The target is a DUF1934 domain-containing protein from Fusobacteriota, and the sequence shown may be only one domain of it.

Target sequence: MKLRVKTTDSFGENYDKTFEATKEESNVGIKYTYSDEHAKVRIFILKDKIQIIRDGDIRSNKLLKENQKTSFAYKASYMSRNFEIFTKSLTIVDKKISAVYSIFEEDEILNELTLDIIEL

The binder is a nanobody, numbered here straight along its chain rather than by an antibody scheme.

Starting design: QVQLVETGGGSVQAGDSLTLSCAASERIFGFLFLGWYRQVPGKEREPVAALDTRTGTTNYADSVEGRFTISRDNAKNTMYLRMSSLKPEDTAVYYCAADNVFSSDGSYPYWGQGTQVTVSS

Predicted complex (target, then binder):
């Protein structure tokens, strides 16, 4: 199936790509799996949260939950960091997931992002 | 879009020094992680050096520690890899990377196109 992933951030970067993805459905939620040029990506859509895992040269794990502070783990071969996420809004409607969130370290905002994940 | 261009590669003798440069087309402010990777044909790309732009902390692969130094010049939008005491094992295509680790859930770091370093015995 085809999955469109769109993001914007506070640095003016825009990302809009469509992937051939595998969709797995269960009683607990939806899992999308695809690969881009640098990583295998798994997106877990759960009742009230989204988890995004990138597995490549750089590995990352983001958890998004509306109106809550959650974790963002970032790992490279010789470096790792843990950041915090605050999700202002998280909407799961039909075949579209939308989120607006900020990333922090020690109370400093490092980026603000929008994310849309769309089944085509 | 930020574009990265590596320069300074070439052919040298074992024991020589070489400095690679990675110029960015736009300001790389807000990038948390700057790094250098290398790839030998037929092998996986491997990390060489990393710079945390918030703390100034540097990390190196064991094989290059004490010989290589990563640095940055913010005014020139340029990062560097100073390589000294070069060995034939350092022969590879070297890539710079700039990672705004937060930019998107479907994106990845910006990469340069690579520069060849060849070290002869």

Everything said below about structure or binding is computed by a model; none of it has been measured.

In its predicted pose, the starting design uses all three binding loops. In CDR1, F29, L32 and F33 lie against the target's F11, F83 and M79. In CDR2, D52 forms a salt bridge with the target's R81, while the binder's R54 pairs with the target's E105 and E108, though it also sits near R81, a like charge. N59 reaches the backbone of the target's Y78 with its side chain. In CDR3, D99 hydrogen-bonds with the target's Y74, V101 and F102 fill a greasy area around F72, Y74, F83 and I103, and P109 touches I58. This design is the first current lead.

## Trial 1: position 100

What does an N to S swap at position 100, in CDR3, do to the current lead?

Result: the predicted effect is neutral, and the current lead stays. N100 is only loosely near the target's D9, F11 and N111, and S100 has no lasting contact at all. Elsewhere, the binder's L32 gains contact with the target's L110. Probably little changes because the original side chain was contributing little.

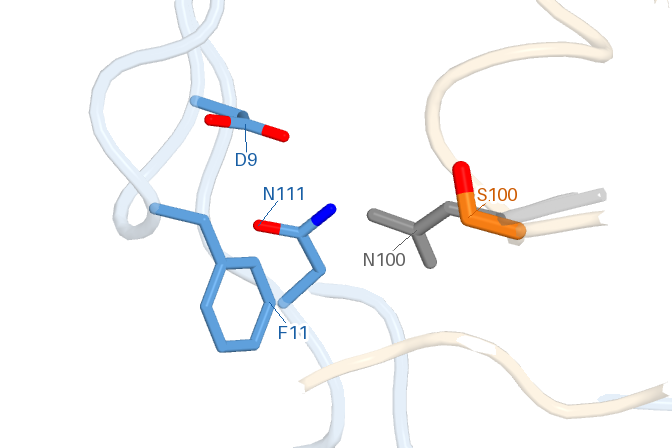
Close-up of the N to S swap at position 100, with the old side chain gray, the new one orange and the target's D9, F11 and N111 blue. Throughout, dashed lines are the polar contacts of just the one model drawn; a bond that most other predictions lack is treated as absent in the text.

## Trial 2: position 54

Arginine is long and positively charged; tyrosine is aromatic and neutral. What follows from R to Y at position 54, in CDR2?

Result: negative is the predicted effect, so the swap is dropped. The binder's R54 forms salt bridges with the target's E105 and E108 and lies against L110. For Y54 the model settles on no reliable placement, so its contacts can't be compared. A likely reason is that tyrosine has no charge to offer the two glutamates.

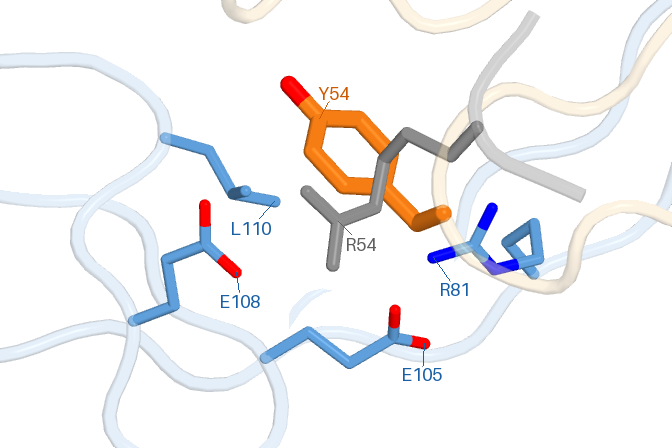
Close-up of the R to Y swap at binder position 54, with the target's R81, E105, E108 and L110.

## Trial 3: positions 50 and 105

Two swaps arrive together: A to I at position 50, in CDR2, and D to E at position 105, in CDR3. Does the pair help?

Result: the mutant is predicted to be neutral against the current lead, which is kept. I50 now rests firmly on the target's Y78, where A50 was merely close. D105 touches the target's I52 and L115 and hydrogen-bonds with Y101; E105 gives these up, and its backbone bonds to the target's R54 instead. The binder's Y110 also loses its hydrogen bond with the target's E13. Gains and losses may roughly cancel, but the pair cannot show what either swap does alone.

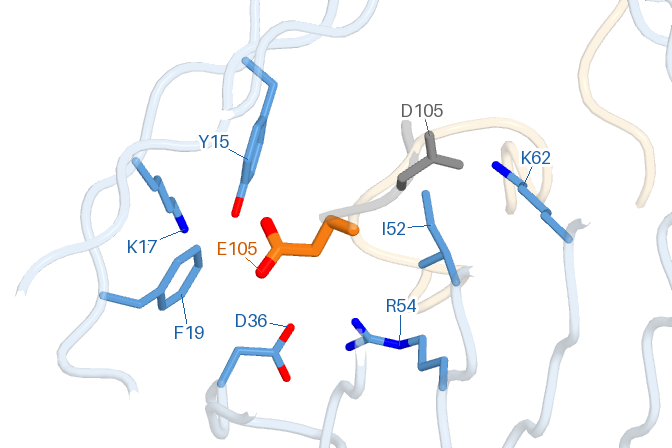
Close-up of the D to E swap at binder position 105, with target residues including Y15, I52, R54 and K62.

## Trial 4: position 33

F to Y at position 33, in CDR1, keeps the aromatic ring and adds a hydroxyl. Is that an improvement?

Result: yes, the predicted effect is positive, and this mutant becomes the current lead. F33 touches the target's M79; Y33 covers I58 and A76 as well. Nearby, the binder's Y37 gains a hydrogen bond with the target's S77, and R45 a salt bridge with D57. Tyrosine probably suits this spot because it is both aromatic and partly polar, like its mixed surroundings.

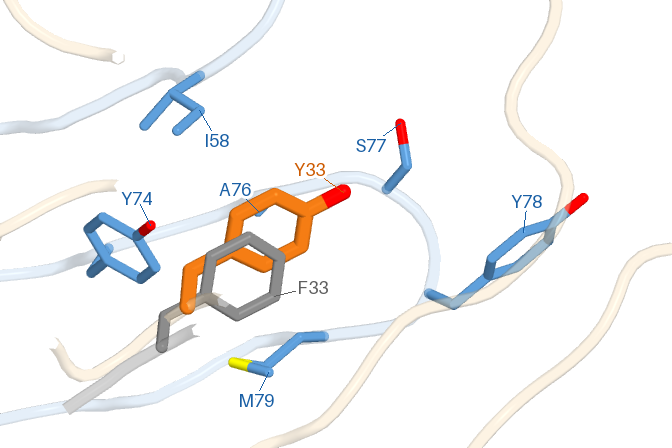
Close-up of the F to Y swap at position 33, with the target's I58, Y74, A76, S77, Y78 and M79.

## Trial 5: position 33 again

What if the new tyrosine gives way to a flexible, charged side chain, Y to K at position 33?

Result: the mutant has a negative predicted effect, and Y33 stays. K33 still lies along the target's M79, and its side chain hydrogen-bonds to the backbone of S77, but contact with I58 and A76 is gone. The binder's Y37 also loses its bond with S77, and W111 its bond with the target's H38. The likely cost is the aromatic ring, which lysine cannot replace.

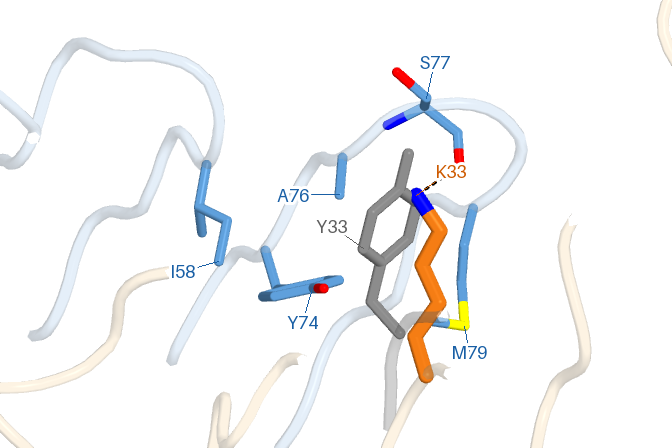
Close-up of the Y to K swap at position 33, with the target's I58, Y74, A76, S77 and M79.

## Trial 6: position 99

Both residues are polar, but only one is charged. How does D to S at position 99, at the start of CDR3, fare?

Result: the predicted effect is strongly negative, and the current lead keeps D99. That aspartate hydrogen-bonds with the target's Y74 and lies against it. With S99, the model gives no dependable pose to read contacts from. Serine, shorter and uncharged, is presumably a poor stand-in for the acid beside this tyrosine.

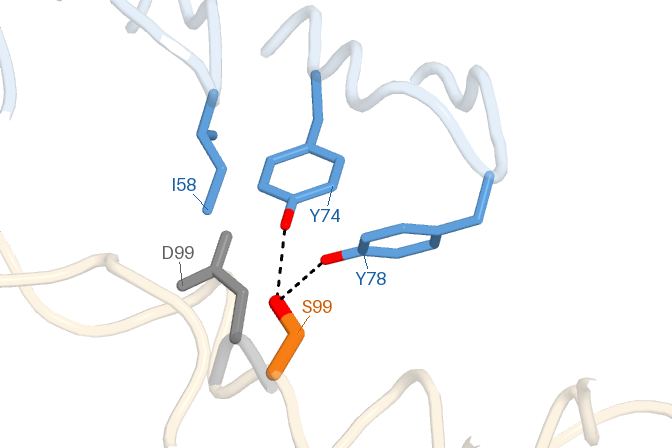
Close-up of the D to S swap at position 99, with the target's I58, Y74 and Y78.

## Trial 7: position 109

Late in CDR3, P to L at position 109 trades a rigid ring for a longer, flexible greasy chain. Better or worse?

Result: a positive effect is predicted, and L109 enters the current lead. P109 touches the target's H38 and I58; L109 keeps I58 and swaps H38 for D57. The binder's Y33 now reaches the backbone of the target's S77 with its side chain, while the R45 salt bridge with D57 and the W111 contacts with H38 disappear. Leucine's greater reach probably suits the greasy I58.

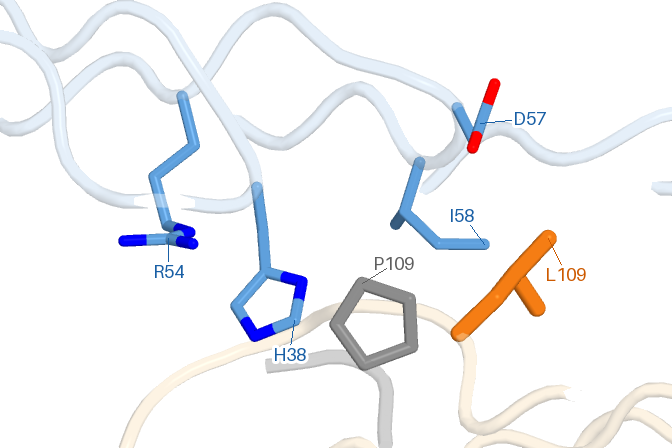
Close-up of the P to L swap at position 109, with the target's H38, R54, D57 and I58.

## Trial 8: position 100 again

Position 100 returns, this time with a large positive charge: N to R. Does it find a use?

Result: the predicted effect is negative, so N100 remains. On its own, R100 looks busy, lying against the target's F11 and forming a salt bridge with E13, where N100 has no steady contact. Yet the binder's Y33 loses its bond to the S77 backbone, its R54 leaves the target's L110, and L109 leaves D57. Those losses may outweigh the new salt bridge, though the contacts alone do not settle it.

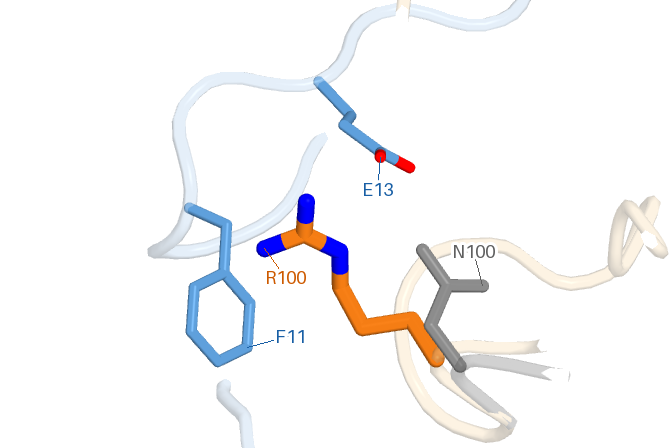
Close-up of the N to R swap at position 100, with the target's F11 and E13.

## Trial 9: positions 103 and 107

Two CDR3 serines become charged at once: S to R at position 103 and S to E at position 107. What does the pair do?

Result: together they have a positive predicted effect, and both join the current lead. S103 is only loosely near the target, whereas R103 forms a salt bridge with E13. S107 bonds through its backbone to the target's R54; E107 keeps that bond and adds salt bridges with R54 and K62 and a hydrogen bond with S60. Each new charge meets its opposite, which probably helps, but the credit cannot be divided between them.

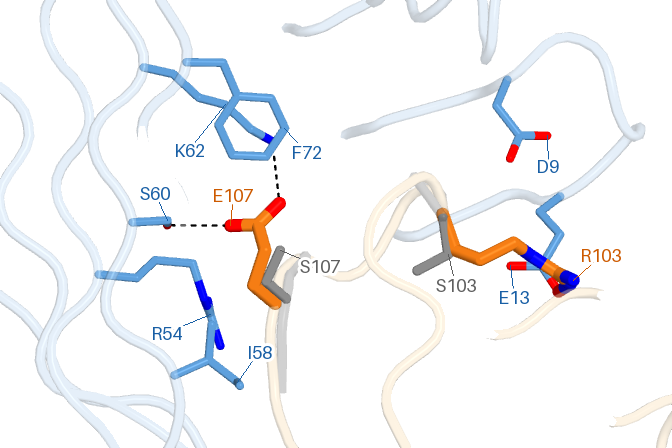
Close-up of the S to R swap at position 103 and the S to E swap at position 107, with target residues including D9, E13, R54, S60 and K62.

## Trial 10: positions 101 and 104

Now V to P at position 101 and S to A at position 104, both in CDR3. Can two small side chains matter here?

Result: for this pair the predicted effect is positive, and the mutant becomes the current lead. P101 keeps V101's contact with the target's Y74 but leaves F72. S104 has a hydrogen bond with E13; A104 loses it, yet touches more of the target, from T7 to D9 and from E13 to N14, and its backbone bonds to D9. Alanine's small size may allow this closer fit, though the two swaps are not separated.

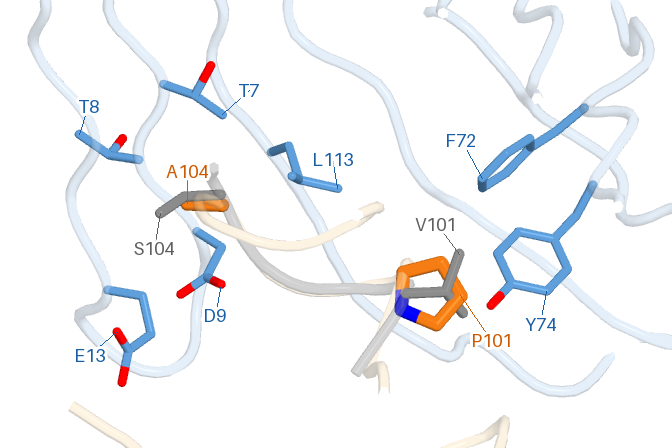
Close-up of the V to P swap at position 101 and the S to A swap at position 104, with target residues including T7, T8, D9, E13 and Y74.

## Trial 11: positions 102 and 107

Two conservative-looking CDR3 swaps: F to Y at position 102, adding a hydroxyl, and E to D at position 107, shortening an acid. Are they as mild as they look?

Result: no, the predicted effect is strongly negative, and neither is kept. Curiously, Y102 still touches the target's F83, I103 and L110, and D107 still pairs with K62 and hydrogen-bonds with S60. Only small contacts shift elsewhere, such as the binder's L32 leaving the target's Y74. The contacts do not explain so large a drop, nor say which swap causes it.

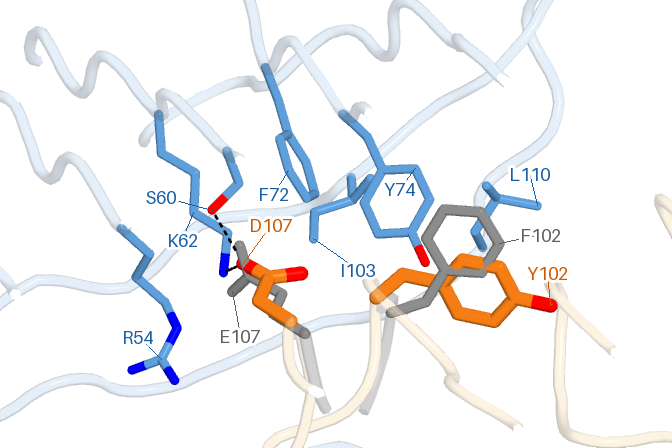
Close-up of the F to Y swap at position 102 and the E to D swap at position 107, with target residues including R54, S60, K62, I103 and L110.

## Trial 12: positions 102 and 103

F to Y at position 102 comes back, now beside R to V at position 103. What becomes of the current lead?

Result: strongly negative, by prediction, and the current lead stands. Y102 keeps the target's I103 and L110 but loses F83. The bigger change is at 103: R103 forms salt bridges with the target's D9 and E13, while V103 is merely close to them. Valine's lack of charge is a plausible cause, but Y102 may share the blame.

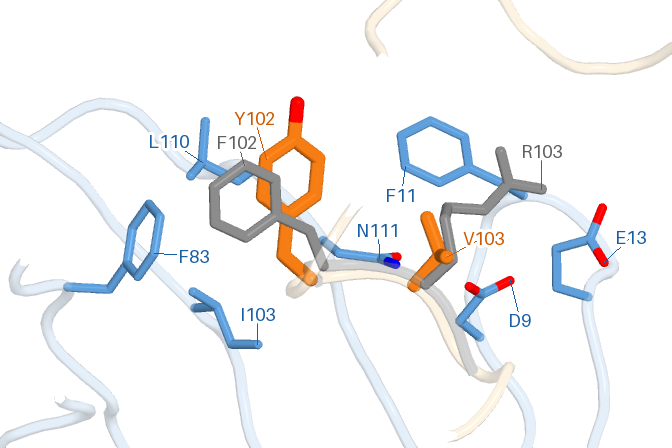
Close-up of the F to Y swap at position 102 and the R to V swap at position 103, with target residues including D9, F11, E13, F83 and I103.

## Trial 13: position 99 again

Could a rigid, greasy residue serve where D99 sits? The swap is D to P at position 99.

Result: the predicted effect is again strongly negative at this position, and D99 stays. D99 hydrogen-bonds with the target's Y74 and touches I58; P99 has only a faint contact with Y74. Also lost are the bond from the binder's Y33 to the S77 backbone and the contact between P101 and Y74. Proline's side chain cannot hydrogen-bond, which probably matters here.

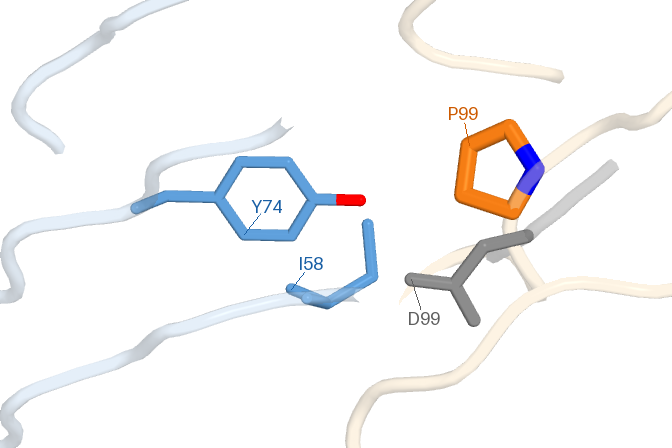
Close-up of the D to P swap at position 99, with the target's I58 and Y74.

## Trial 14: positions 59 and 105

N to D at position 59, in CDR2, is paired with D to Y at position 105, in CDR3. One adds an acid and the other removes one. Where does that leave the mutant?

Result: level with the current lead, a neutral predicted effect, so nothing is carried forward. D59 still rests on the target's Y78 but loses N59's side-chain bond to that residue's backbone. D105 sits near the target's E13, a like charge; Y105 instead lies against E13 and Y15 and bonds to E13 through its backbone. Relief from that repulsion may offset the loss at 59, but only separate swaps could show it.

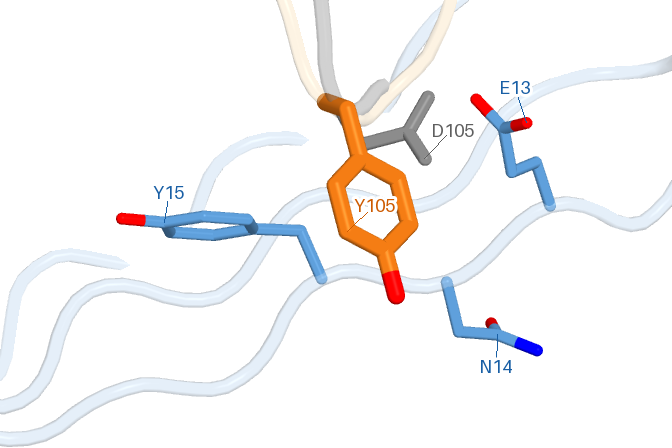
Close-up of the D to Y swap at position 105, with the target's E13, N14 and Y15.

## Trial 15: positions 103 and 107

Can aromatic rings take over from charges? Here R to Y at position 103 joins E to Y at position 107.

Result: the prediction is strongly negative, and the current lead keeps both charged residues. R103 pairs with the target's D9 and E13, and E107 with K62. With two tyrosines, the model finds no trustworthy arrangement, so there are no new contacts to weigh. The lost charges are the likely reason, shared between the swaps in unknown proportion.

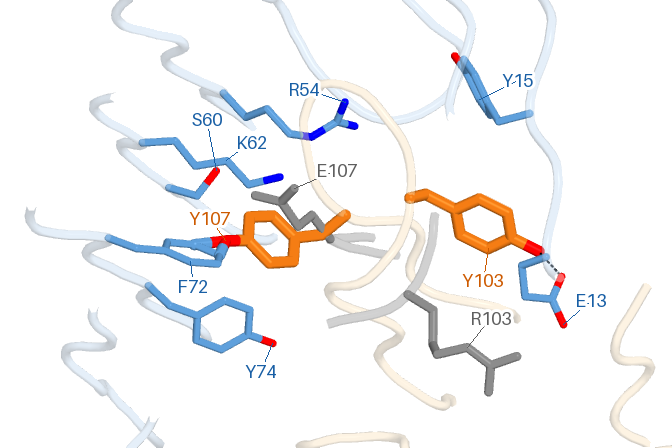
Close-up of the R to Y swap at position 103 and the E to Y swap at position 107, with target residues including E13, R54, S60, K62 and F72.

## Trial 16: position 50

A to P at position 50, in CDR2, is a small change in size but not in stiffness. Does it matter?

Result: it does, with a strongly negative predicted effect, and A50 remains. Neither residue does more than approach the target's Y78. The damage shows nearby: the binder's Y33 loses A76 and its bond to the S77 backbone, and Y37 loses its bond with S77. Proline's rigidity may disturb the neighboring residues.

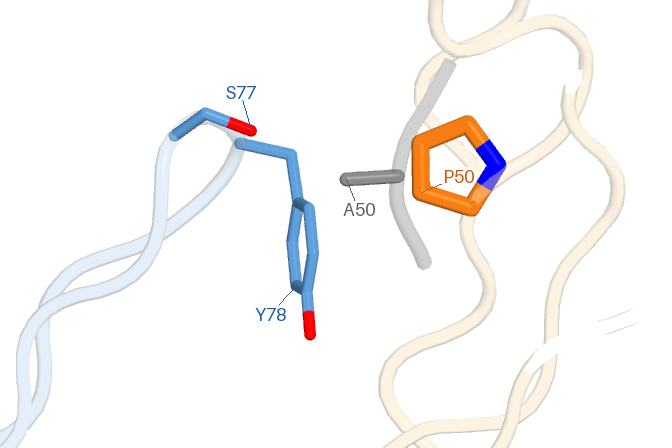
Close-up of the A to P swap at position 50, with the target's S77 and Y78.

## The best design

The overall best is the mutant from Trial 10. It differs from the start by F33Y, V101P, S103R, S104A, S107E and P109L, and is predicted to be far better.

Final design: QVQLVETGGGSVQAGDSLTLSCAASERIFGFLYLGWYRQVPGKEREPVAALDTRTGTTNYADSVEGRFTISRDNAKNTMYLRMSSLKPEDTAVYYCAADNPFRADGEYLYWGQGTQVTVSS

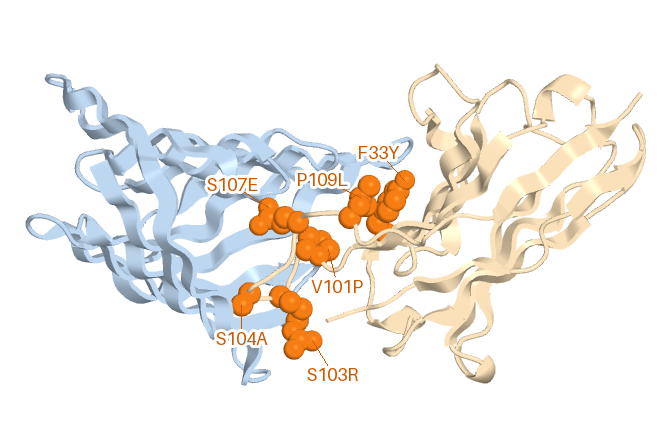
The whole final complex, with the target pale blue, the binder pale orange and the side chains that differ from the start shown as orange spheres.

## What this target wants from a binder

The predictions favor matching charges. An acid at binder position 99, beside the target's Y74, is the clearest need: serine and proline both fare far worse there. Arginine at 54, facing E105 and E108, is favored over tyrosine. Arginine at 103, facing D9 and E13, and glutamate at 107, near K62 and R54, also look valuable, but they were only ever changed alongside other residues.

Position 33 favors an aromatic side chain over lysine, with tyrosine ahead of phenylalanine, against I58, A76 and M79. Position 109 favors leucine over proline near I58. Proline at 101 and alanine at 104 do well as a pair. Phenylalanine at 102 is best left alone for now: both mutants with tyrosine there fall sharply, though each carried a second swap.

What to avoid is proline at 50, and arginine at 100, where a new salt bridge does not bring a better prediction. Positions 59 and 105 seem more tolerant, on the evidence of paired swaps only. The broader lesson is that a new contact counts only if the rest of the interface holds.